Researcher: The target is an ABC transporter ATP-binding protein: MNIKIKNLNKSYGNEIVFKDFNIDFSDEQINCIVGKSGCGKSTLLNIIAGLIEAQSGEISGVSMNDISYIFQEDRLIEWLTVRENLELALKRYFDNSTLTNKVNEVLKLVGIYDIKDKYPNKLSGGMRQRINIARAFGKPSKLILMDEPFKSLDYKLKYTIIDEFKNLLNREKRMVILVTHDLDEAIYFRGNIIVFRDKPVEIAGVFNNKLEECKNEVLKIM
The starting minibinder is: MNKEFEKGFDEVAENVDNDEKLIDLQQEIEKLAKKYKVDLEKAKKAALEFSDFYVEELRKLEKAGKSKGAKVDKKKLKKEMEKLLKKYIGNN

Backbone model:
């Protein structure tokens, strides 16, 4: 999968976020965009997902039906059970005859099948995040967009869930574009690291993060 | 009948144009029902049935050969919203 964004322009009133912006997401499975809060990372994801419109520009290599999105805010419906939350999100993609089996399958995949009849407000942040991951993998998508997906998790739990997510990617191949302000998360994923800086957004650097030595180089330009 | 609630519901439901907006609808209907003191359980049922209607209409478009990105007719959505509001909220 090769996603290309060409000549993207986006403003909010007088604030120019993207001006003739170009970015190319290569065959690398995992792409992490890092940068300071408010520097256009989420705006880019929302444009790719078709949730907001750019003033101009082209996006190629992906369609909206191929995208799963894990939002920064918890998008769980507190008055539905875990199972019902997944059913609502997935019922468009699966017939009634297969929906239950698919929901059970993804809940087992993320290790929370035994809580399928519990409500989200009774669950830890880690369990809630696993529901979000299950929802993203349950959709038959080729691209997962992630906006600050581990922000609210404590250190140990965060990296446990990242490991589980990476294992899922090995089993069901998806491209990932992840946005985070936490460089340690980006380093831990061991994919591409793309540094956003300033507004209008500039790409300050692109790093192949197969080795940890790039952290200091990234920090120099953030 | 609570016209402020109906206006709020119409605005949220009318903007449903993808899967993620269905989730937004469910979350927003709870806030609207609490704000305007409408029966919360009935408002939730209306929002869930609206979601089922939306999914069914989208499937019909796909069966008719419409490409991805096709949108459900807003007049149909508005008509269903009014029907569900009368069914669950507006007892005549």
């Amino acid at each position: 999968m090769n996603i290309k964004i060409k000549n993207l322009n986006k403003s909010y009133g007088n604030e120019i976020v993207f001006k003739d912006f170009n970015i190319d997401f290569s065959d690398e499975q995992i792409n992490c965009i890092v940068g300071k809060s408010g520097c256009g990372k989420s705006t880019l994801l929302n444009i790719i997902a078709g949730l907001i419109e750019a003033q101009s520009g082209e996006i190629s290599g992906v369609s909206m039906n191929d995208i799963s999105y894990i939002f920064q805010e918890d998008r769980l419906i507190e008055w539905l059970t875990v199972r019902e939350n997944l059913e609502l999100a997935l019922k468009r993609y699966f017939d009634n005859s297969t929906l239950t089996n698919k929901v059970n399958e993804v809940l087992k995949l993320v290790g929370i099948y035994d809580i399928k009849d519990k409500y989200p407000n009774k669950l830890s942040g880690g369990m809630r995040q696993r529901i979000n991951i299950a929802r993203a993998f349950g959709k038959p998508s080729k691209l997962i967009l992630m906006d600050e997906p581990f922000k609210s998790l404590d250190y140990k739990l965060k990296y446990t869930i990242i490991d589980e997510f990476k294992n899922l990617l090995n089993r069901e191949k998806r491209m990932v574009i992840l946005v985070t302000h936490d460089l340690d998360e980006a380093i831990y994923f061991r994919g591409n690291i793309i540094v956003f800086r300033d507004k209008p957004v500039e790409i300050a650097g692109v790093f192949n993060n197969k080795l940890e030595e790039c952290k200091n180089e990234v920090l120099k330009i953030m | 009948m609570n016209k402020e609630f109906e206006k709020g519901f119409d605005e949220v439901a009318e903007n449903v144009d993808n899967d993620e907006k269905l989730i937004d609808l469910q979350q927003e209907i709870e806030k609207l029902a609490k704000k305007y003191k409408v029966d919360l359980e009935k408002a939730k049922k209306a929002a869930l049935e609206f979601s089922d209607f939306y999914v069914e209409e989208l499937r019909k478009l796909e069966k008719a050969g419409k490409s991805k990105g096709a949108k459900v007719d807003k007049k149909k959505l508005k008509k269903e919203m009014e029907k569900l509001l009368k069914k669950y909220i507006g007892n005549n």

Modeller: All the structures and binding outcomes here are computed, not measured.

Researcher: Binder Ile29, in helix 2, has no steady target contact. Should I prioritize Ile29Ala?

Modeller: Yes, predicted binding rises, and this candidate becomes the reference. Alanine makes no steady contact either, so the contacts don't explain the gain.

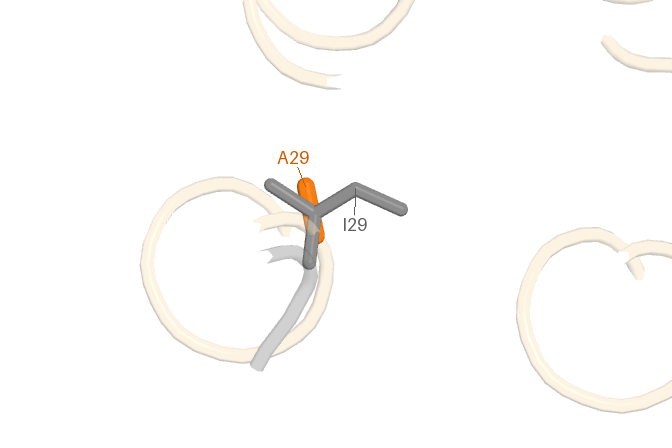
Ile29Ala, with the old side chain gray and the new one orange; target residues, blue in these close-ups, are too distant to appear. Each close-up shows one of several predicted models, with close polar atoms joined by dashes; the text follows the consensus of the predictions, so the two can differ.

Researcher: Lys21, in the same helix, also lacks a steady contact. Does Lys21Gln push affinity up or down?

Modeller: Down, in the prediction, so Lys21 stays. Glutamine gains no contact; the lost charge may matter indirectly.

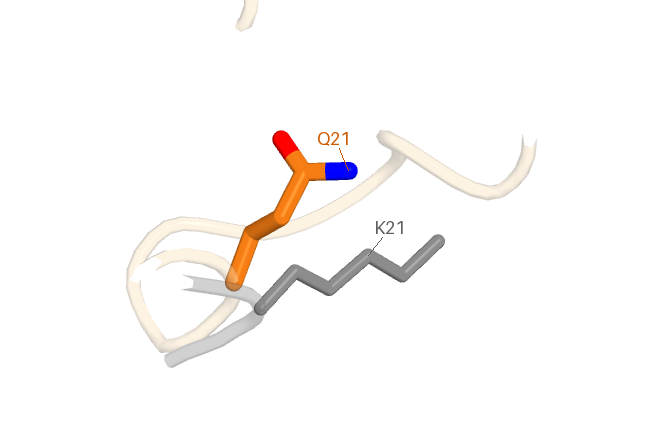
Lys21Gln, with no target residue close enough to draw.

Researcher: Asp19, in helix 2, hydrogen-bonds to target Tyr93 and pairs with Lys139. Ser51, in helix 3, grazes target Leu88 and Lys91. Does Asp19Pro with Ser51Thr disrupt association?

Modeller: Yes, modelled association suffers greatly. Proline rests against target Arg92 and threonine against Leu88, while binder Glu20 loses its Phe71 contact and Arg75 salt bridge. The lost polar bonds probably hurt, but either swap could be responsible.

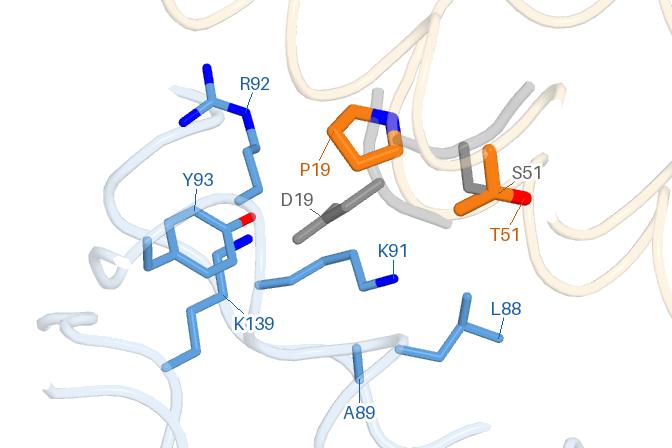
Asp19Pro and Ser51Thr near target Leu88, Lys91, Arg92, Tyr93 and Lys139.

Researcher: Glu30, in helix 2, lies against target Trp79. Is Glu30Gly worth prioritizing?

Modeller: Not particularly; predicted binding is about the same, and the reference stands. Glycine only brushes Trp79, and binder Leu48 loses that ring. However, binder Leu40 reaches it, and binder Lys44 gains target Leu80 and a salt bridge to Glu84, which may compensate.

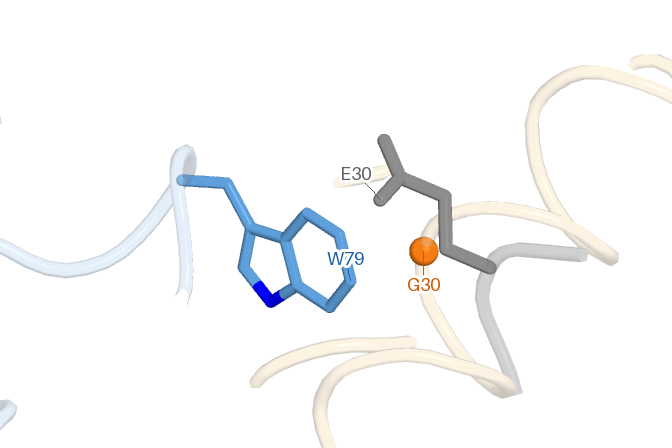
Glu30Gly beside target Trp79.

Researcher: Val55, in helix 3, sits against target Lys91 and Arg92, and loop residue Lys68 makes a backbone hydrogen bond to target Asn65. Which way do Val55Asp and Lys68His move affinity?

Modeller: Far down; the model finds no reliable placement for the binder. Valine may suit the hydrocarbon stems of those basic side chains better than a carboxylate does, though the swaps aren't separated.

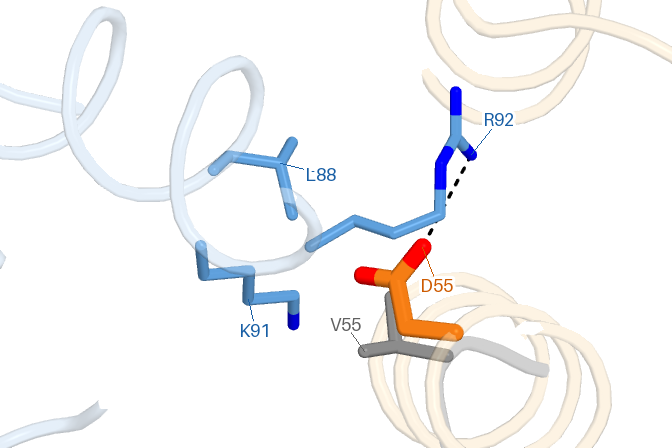
Val55Asp near target Leu88, Lys91 and Arg92.

Researcher: Does Asp19Leu with Lys71Ile disrupt association? Asp19 bonds to target Tyr93 and Lys139, while Lys71, in a binder loop, has no steady partner.

Modeller: Yes, severely in the prediction, leaving no trustworthy pose. Leucine, like proline, cannot replace aspartate's polar bonds, although Lys71Ile may contribute.

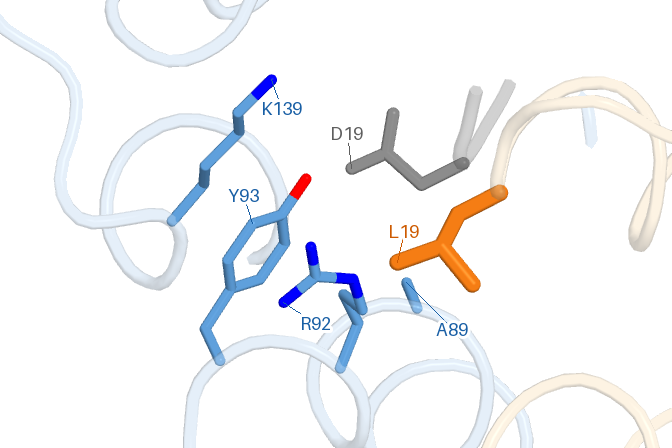
Asp19Leu near target Ala89, Arg92, Tyr93 and Lys139.

Researcher: Loop residue Asn18 grazes target Leu51. Glu20, in helix 2, touches target Phe71 and holds Arg75 by a salt bridge and a backbone hydrogen bond. Should I prioritize Asn18Lys with Glu20Asp?

Modeller: No, predicted binding falls. Lys18 skims target Arg92, and Asp20 keeps only the backbone bond. Binder Asp19 also loses Tyr93, and Leu48 loses Trp79. Aspartate may be too short here, but its effect isn't isolated.

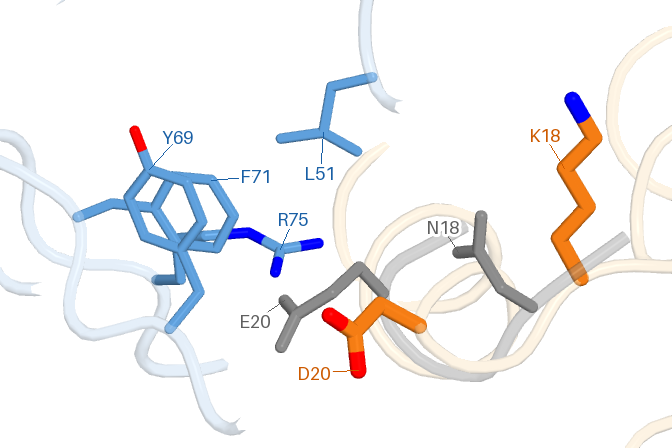
Asn18Lys and Glu20Asp near target Leu51, Tyr69, Phe71 and Arg75.

Researcher: Ser51 only lightly meets target Leu88 and Lys91. What is your view of Ser51Pro: affinity up or down?

Modeller: Sharply down, with no dependable predicted complex. Proline lacks a backbone NH and probably distorts helix 3 where it faces the target.

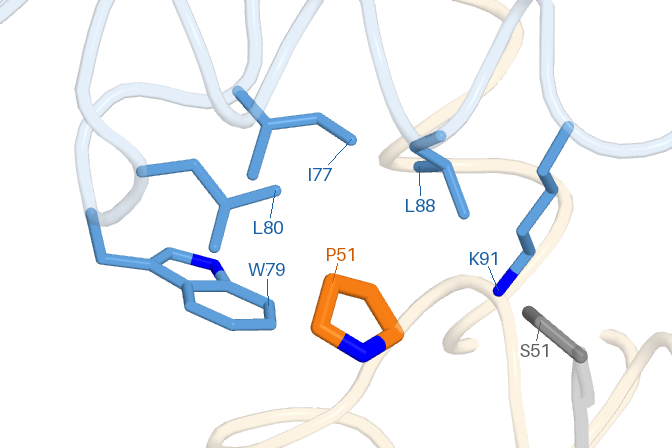
Ser51Pro, laid onto the earlier design's pose, near target Ile77, Trp79, Leu80, Leu88 and Lys91.

Researcher: Gln27, in helix 2, brushes target Asp74 through Ile77, and Leu48, in helix 3, leans on target Trp79. Do Gln27Trp and Leu48Phe disrupt association?

Modeller: Yes, modelled association weakens. Trp27 settles against Arg75 and Ile77, but binder Ile23 loses Arg75. Phe48 leaves Trp79 and merely grazes target Leu80, Leu88 and Lys91. The larger rings may displace useful packing.

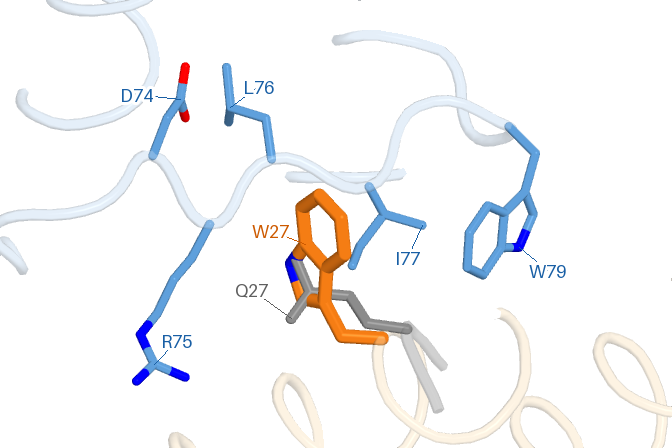
Gln27Trp near target Asp74, Arg75, Leu76, Ile77 and Trp79.

Researcher: Should I prioritize Leu48Ala with Gly69Leu? Leu48 contacts target Trp79, and loop residue Gly69 skims target Asn65.

Modeller: No, predicted binding drops steeply and the pose is uncertain. Alanine removes hydrophobic surface, while leucine could restrict the loop; either might account for it.

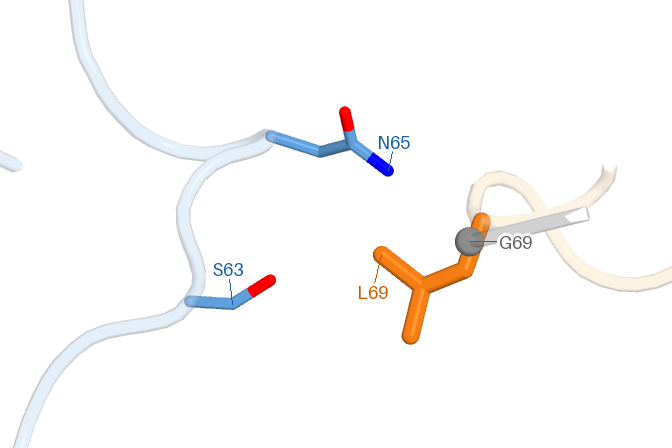
Gly69Leu near target Ser63 and Asn65.

Researcher: And Leu48Phe alone, at that Trp79 contact: up or down?

Modeller: Far down, without a credible modelled pose. Leucine's shape seems to fit better than a rigid ring. The loss was milder alongside Gln27Trp, so tryptophan may have partly offset it.

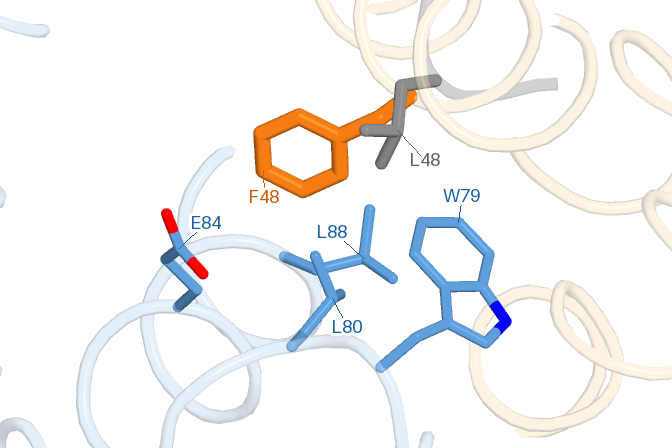
Leu48Phe near target Trp79, Leu80, Glu84 and Leu88.

Researcher: Glu30 meets target Trp79, and Val55 meets target Lys91 and Arg92. Does Glu30Asp with Val55Pro disrupt association?

Modeller: Yes, badly; the prediction cannot place the binder with confidence. Since position 30 tolerated glycine, proline inside helix 3 is the likelier cause, though that is an inference.

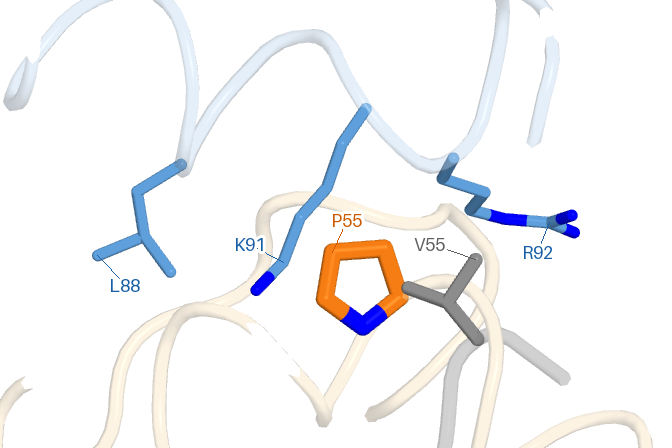
Val55Pro, laid onto the earlier design's pose, near target Leu88, Lys91 and Arg92.

Researcher: Ile23, in helix 2, nestles against target Arg75 and Ile77. Does Ile23Asp deserve priority?

Modeller: No, expected binding falls greatly, and no convincing pose emerges. Despite the nearby arginine, this spot seems to need hydrophobic packing, and burying a carboxylate beside Ile77 would be costly.

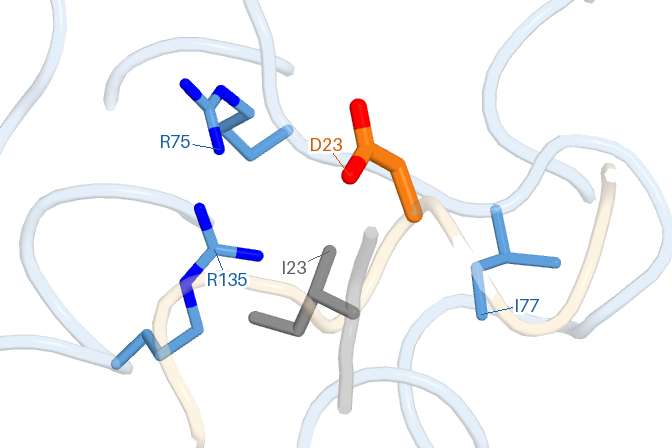
Ile23Asp near target Arg75, Ile77 and Arg135.

Researcher: Lys44, in helix 3, lies along target Trp79, and Ser51 brushes target Leu88 and Lys91. Where do Lys44Trp and Ser51Tyr take affinity?

Modeller: A long way down in the model, with the binding position unresolved. Both rings could crowd the interface. Every candidate that replaces Ser51 with something bulkier fares poorly, suggesting limited room, though only proline was tried alone.

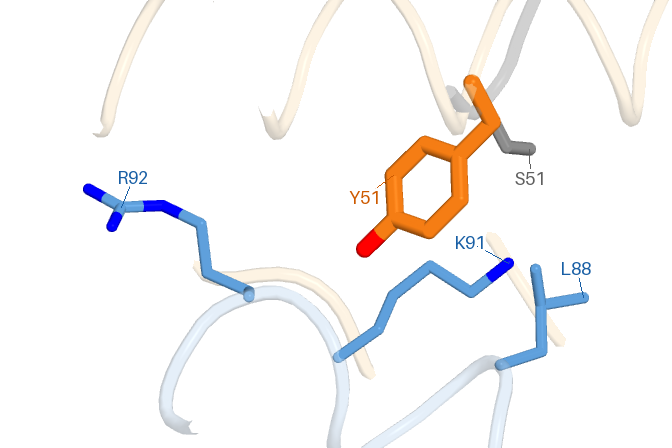
Ser51Tyr near target Leu88, Lys91 and Arg92.

Researcher: Glu62, in helix 3, forms a salt bridge with target Arg92. Does Glu62Tyr disrupt association?

Modeller: Yes, predicted association is weaker. Tyrosine hydrogen-bonds to Arg92, and binder Asp19 gains contact with it, but these apparently cannot replace the charge pair.

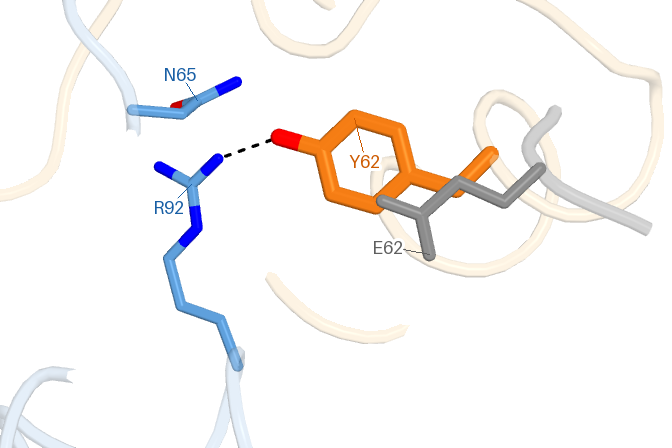
Glu62Tyr near target Asn65 and Arg92.

Researcher: In helix 2, Asp24 forms a salt bridge with target Arg75, and Gln26 touches target Ile77, Trp79 and Leu88. Should I prioritize Asp24Asn with Gln26His?

Modeller: Yes, predicted binding rises, making this the reference. Asn24 has no steady contact, while His26 retains Ile77 and Leu88 and hydrogen-bonds to Trp79. Binder Gln27 now lies against Arg75, and Ala29 and Ala43 meet Trp79 as Leu48 leaves it. Histidine's compact, polar ring plausibly helps, but the gain belongs to the pair.

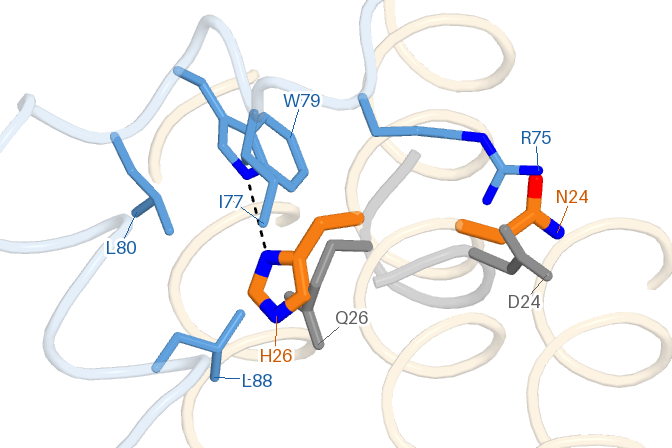
Asp24Asn and Gln26His near target Arg75, Ile77, Trp79, Leu80 and Leu88.

Researcher: Asn24 has no steady partner, and Arg59, in helix 3, hydrogen-bonds to the backbone of target Lys91 and Phe94. Do Asn24Asp and Arg59Lys send affinity up or down?

Modeller: Up, by the prediction, and the reference takes both. Asp24 recovers the Arg75 salt bridge. Lys59 keeps the Lys91 bond, gives up Phe94 and rests against target Arg92. Binder Asp19, Ile23 and Gln27 lose packing with Tyr93, Arg135 and Arg75, respectively. The restored charge pair may outweigh this, but neither swap is isolated.

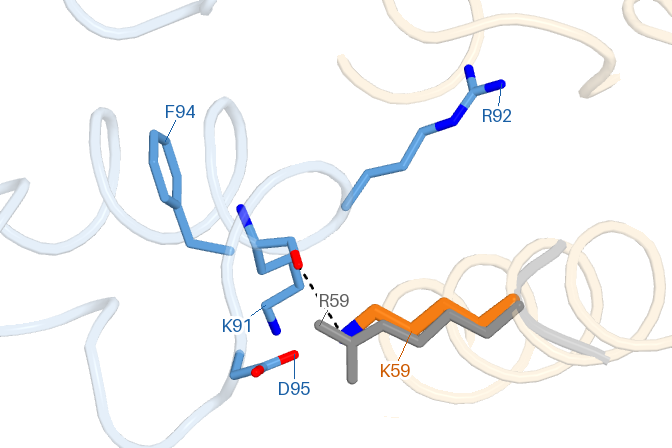
Arg59Lys near target Lys91, Arg92, Phe94 and Asp95.

Researcher: Binder Lys37, in a loop, and Leu77, in helix 4, make no steady target contacts. Do Lys37Gly and Leu77Gln disrupt association?

Modeller: No, modelled association is about the same, so the reference stands. Neither new residue engages the target, which probably explains the tolerance.

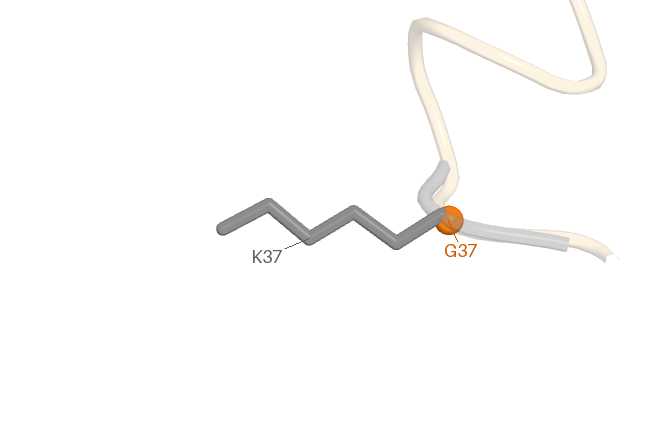
Lys37Gly, with no target residue close enough to draw.

Researcher: Which design is best overall?

Modeller: The one carrying Ile29Ala, Gln26His and Arg59Lys, with Asp24 restored. It has a confident modelled interface and is predicted to bind far better than the start: MNKEFEKGFDEVAENVDNDEKLIDLHQEAEKLAKKYKVDLEKAKKAALEFSDFYVEELKKLEKAGKSKGAKVDKKKLKKEMEKLLKKYIGNN

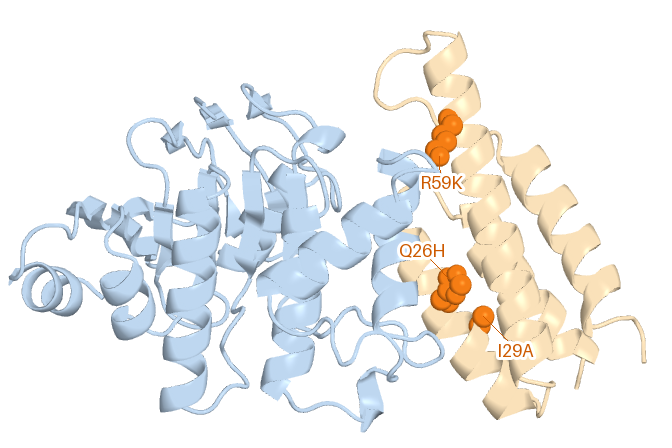
The final complex, with the target pale blue, the binder pale orange and side chains that differ from the start as orange spheres.

Researcher: What does this target want from a binder?

Modeller: The predictions favor helices 2 and 3 covering target Ile77, Trp79, Leu80 and Leu88. That means hydrophobic Ile23 and Leu48, a compact hydrogen-bonding His26, and small Ala29, Ala43 and Ala47 around Trp79, with Lys44 alongside. Binder Val55 and Leu58 supply nonpolar contact to the target's Lys91–Arg92 stretch, and Lys59 bonds to its backbone.

They also favor acidic partners for the target's basic residues: Glu20 and Asp24 for Arg75, Asp52 for Lys91, and Asp19 and Glu62 for Arg92, with Asp19 also bonding to Tyr93. Some of these preferences rest on paired swaps or contacts alone.

The predictions argue against a carboxylate at binder position 23 or 55, proline within helix 3, phenylalanine at 48, extra bulk at 51, and removing the charge at 19 or 62. Positions without target contacts still deserve care, as Lys21Gln shows.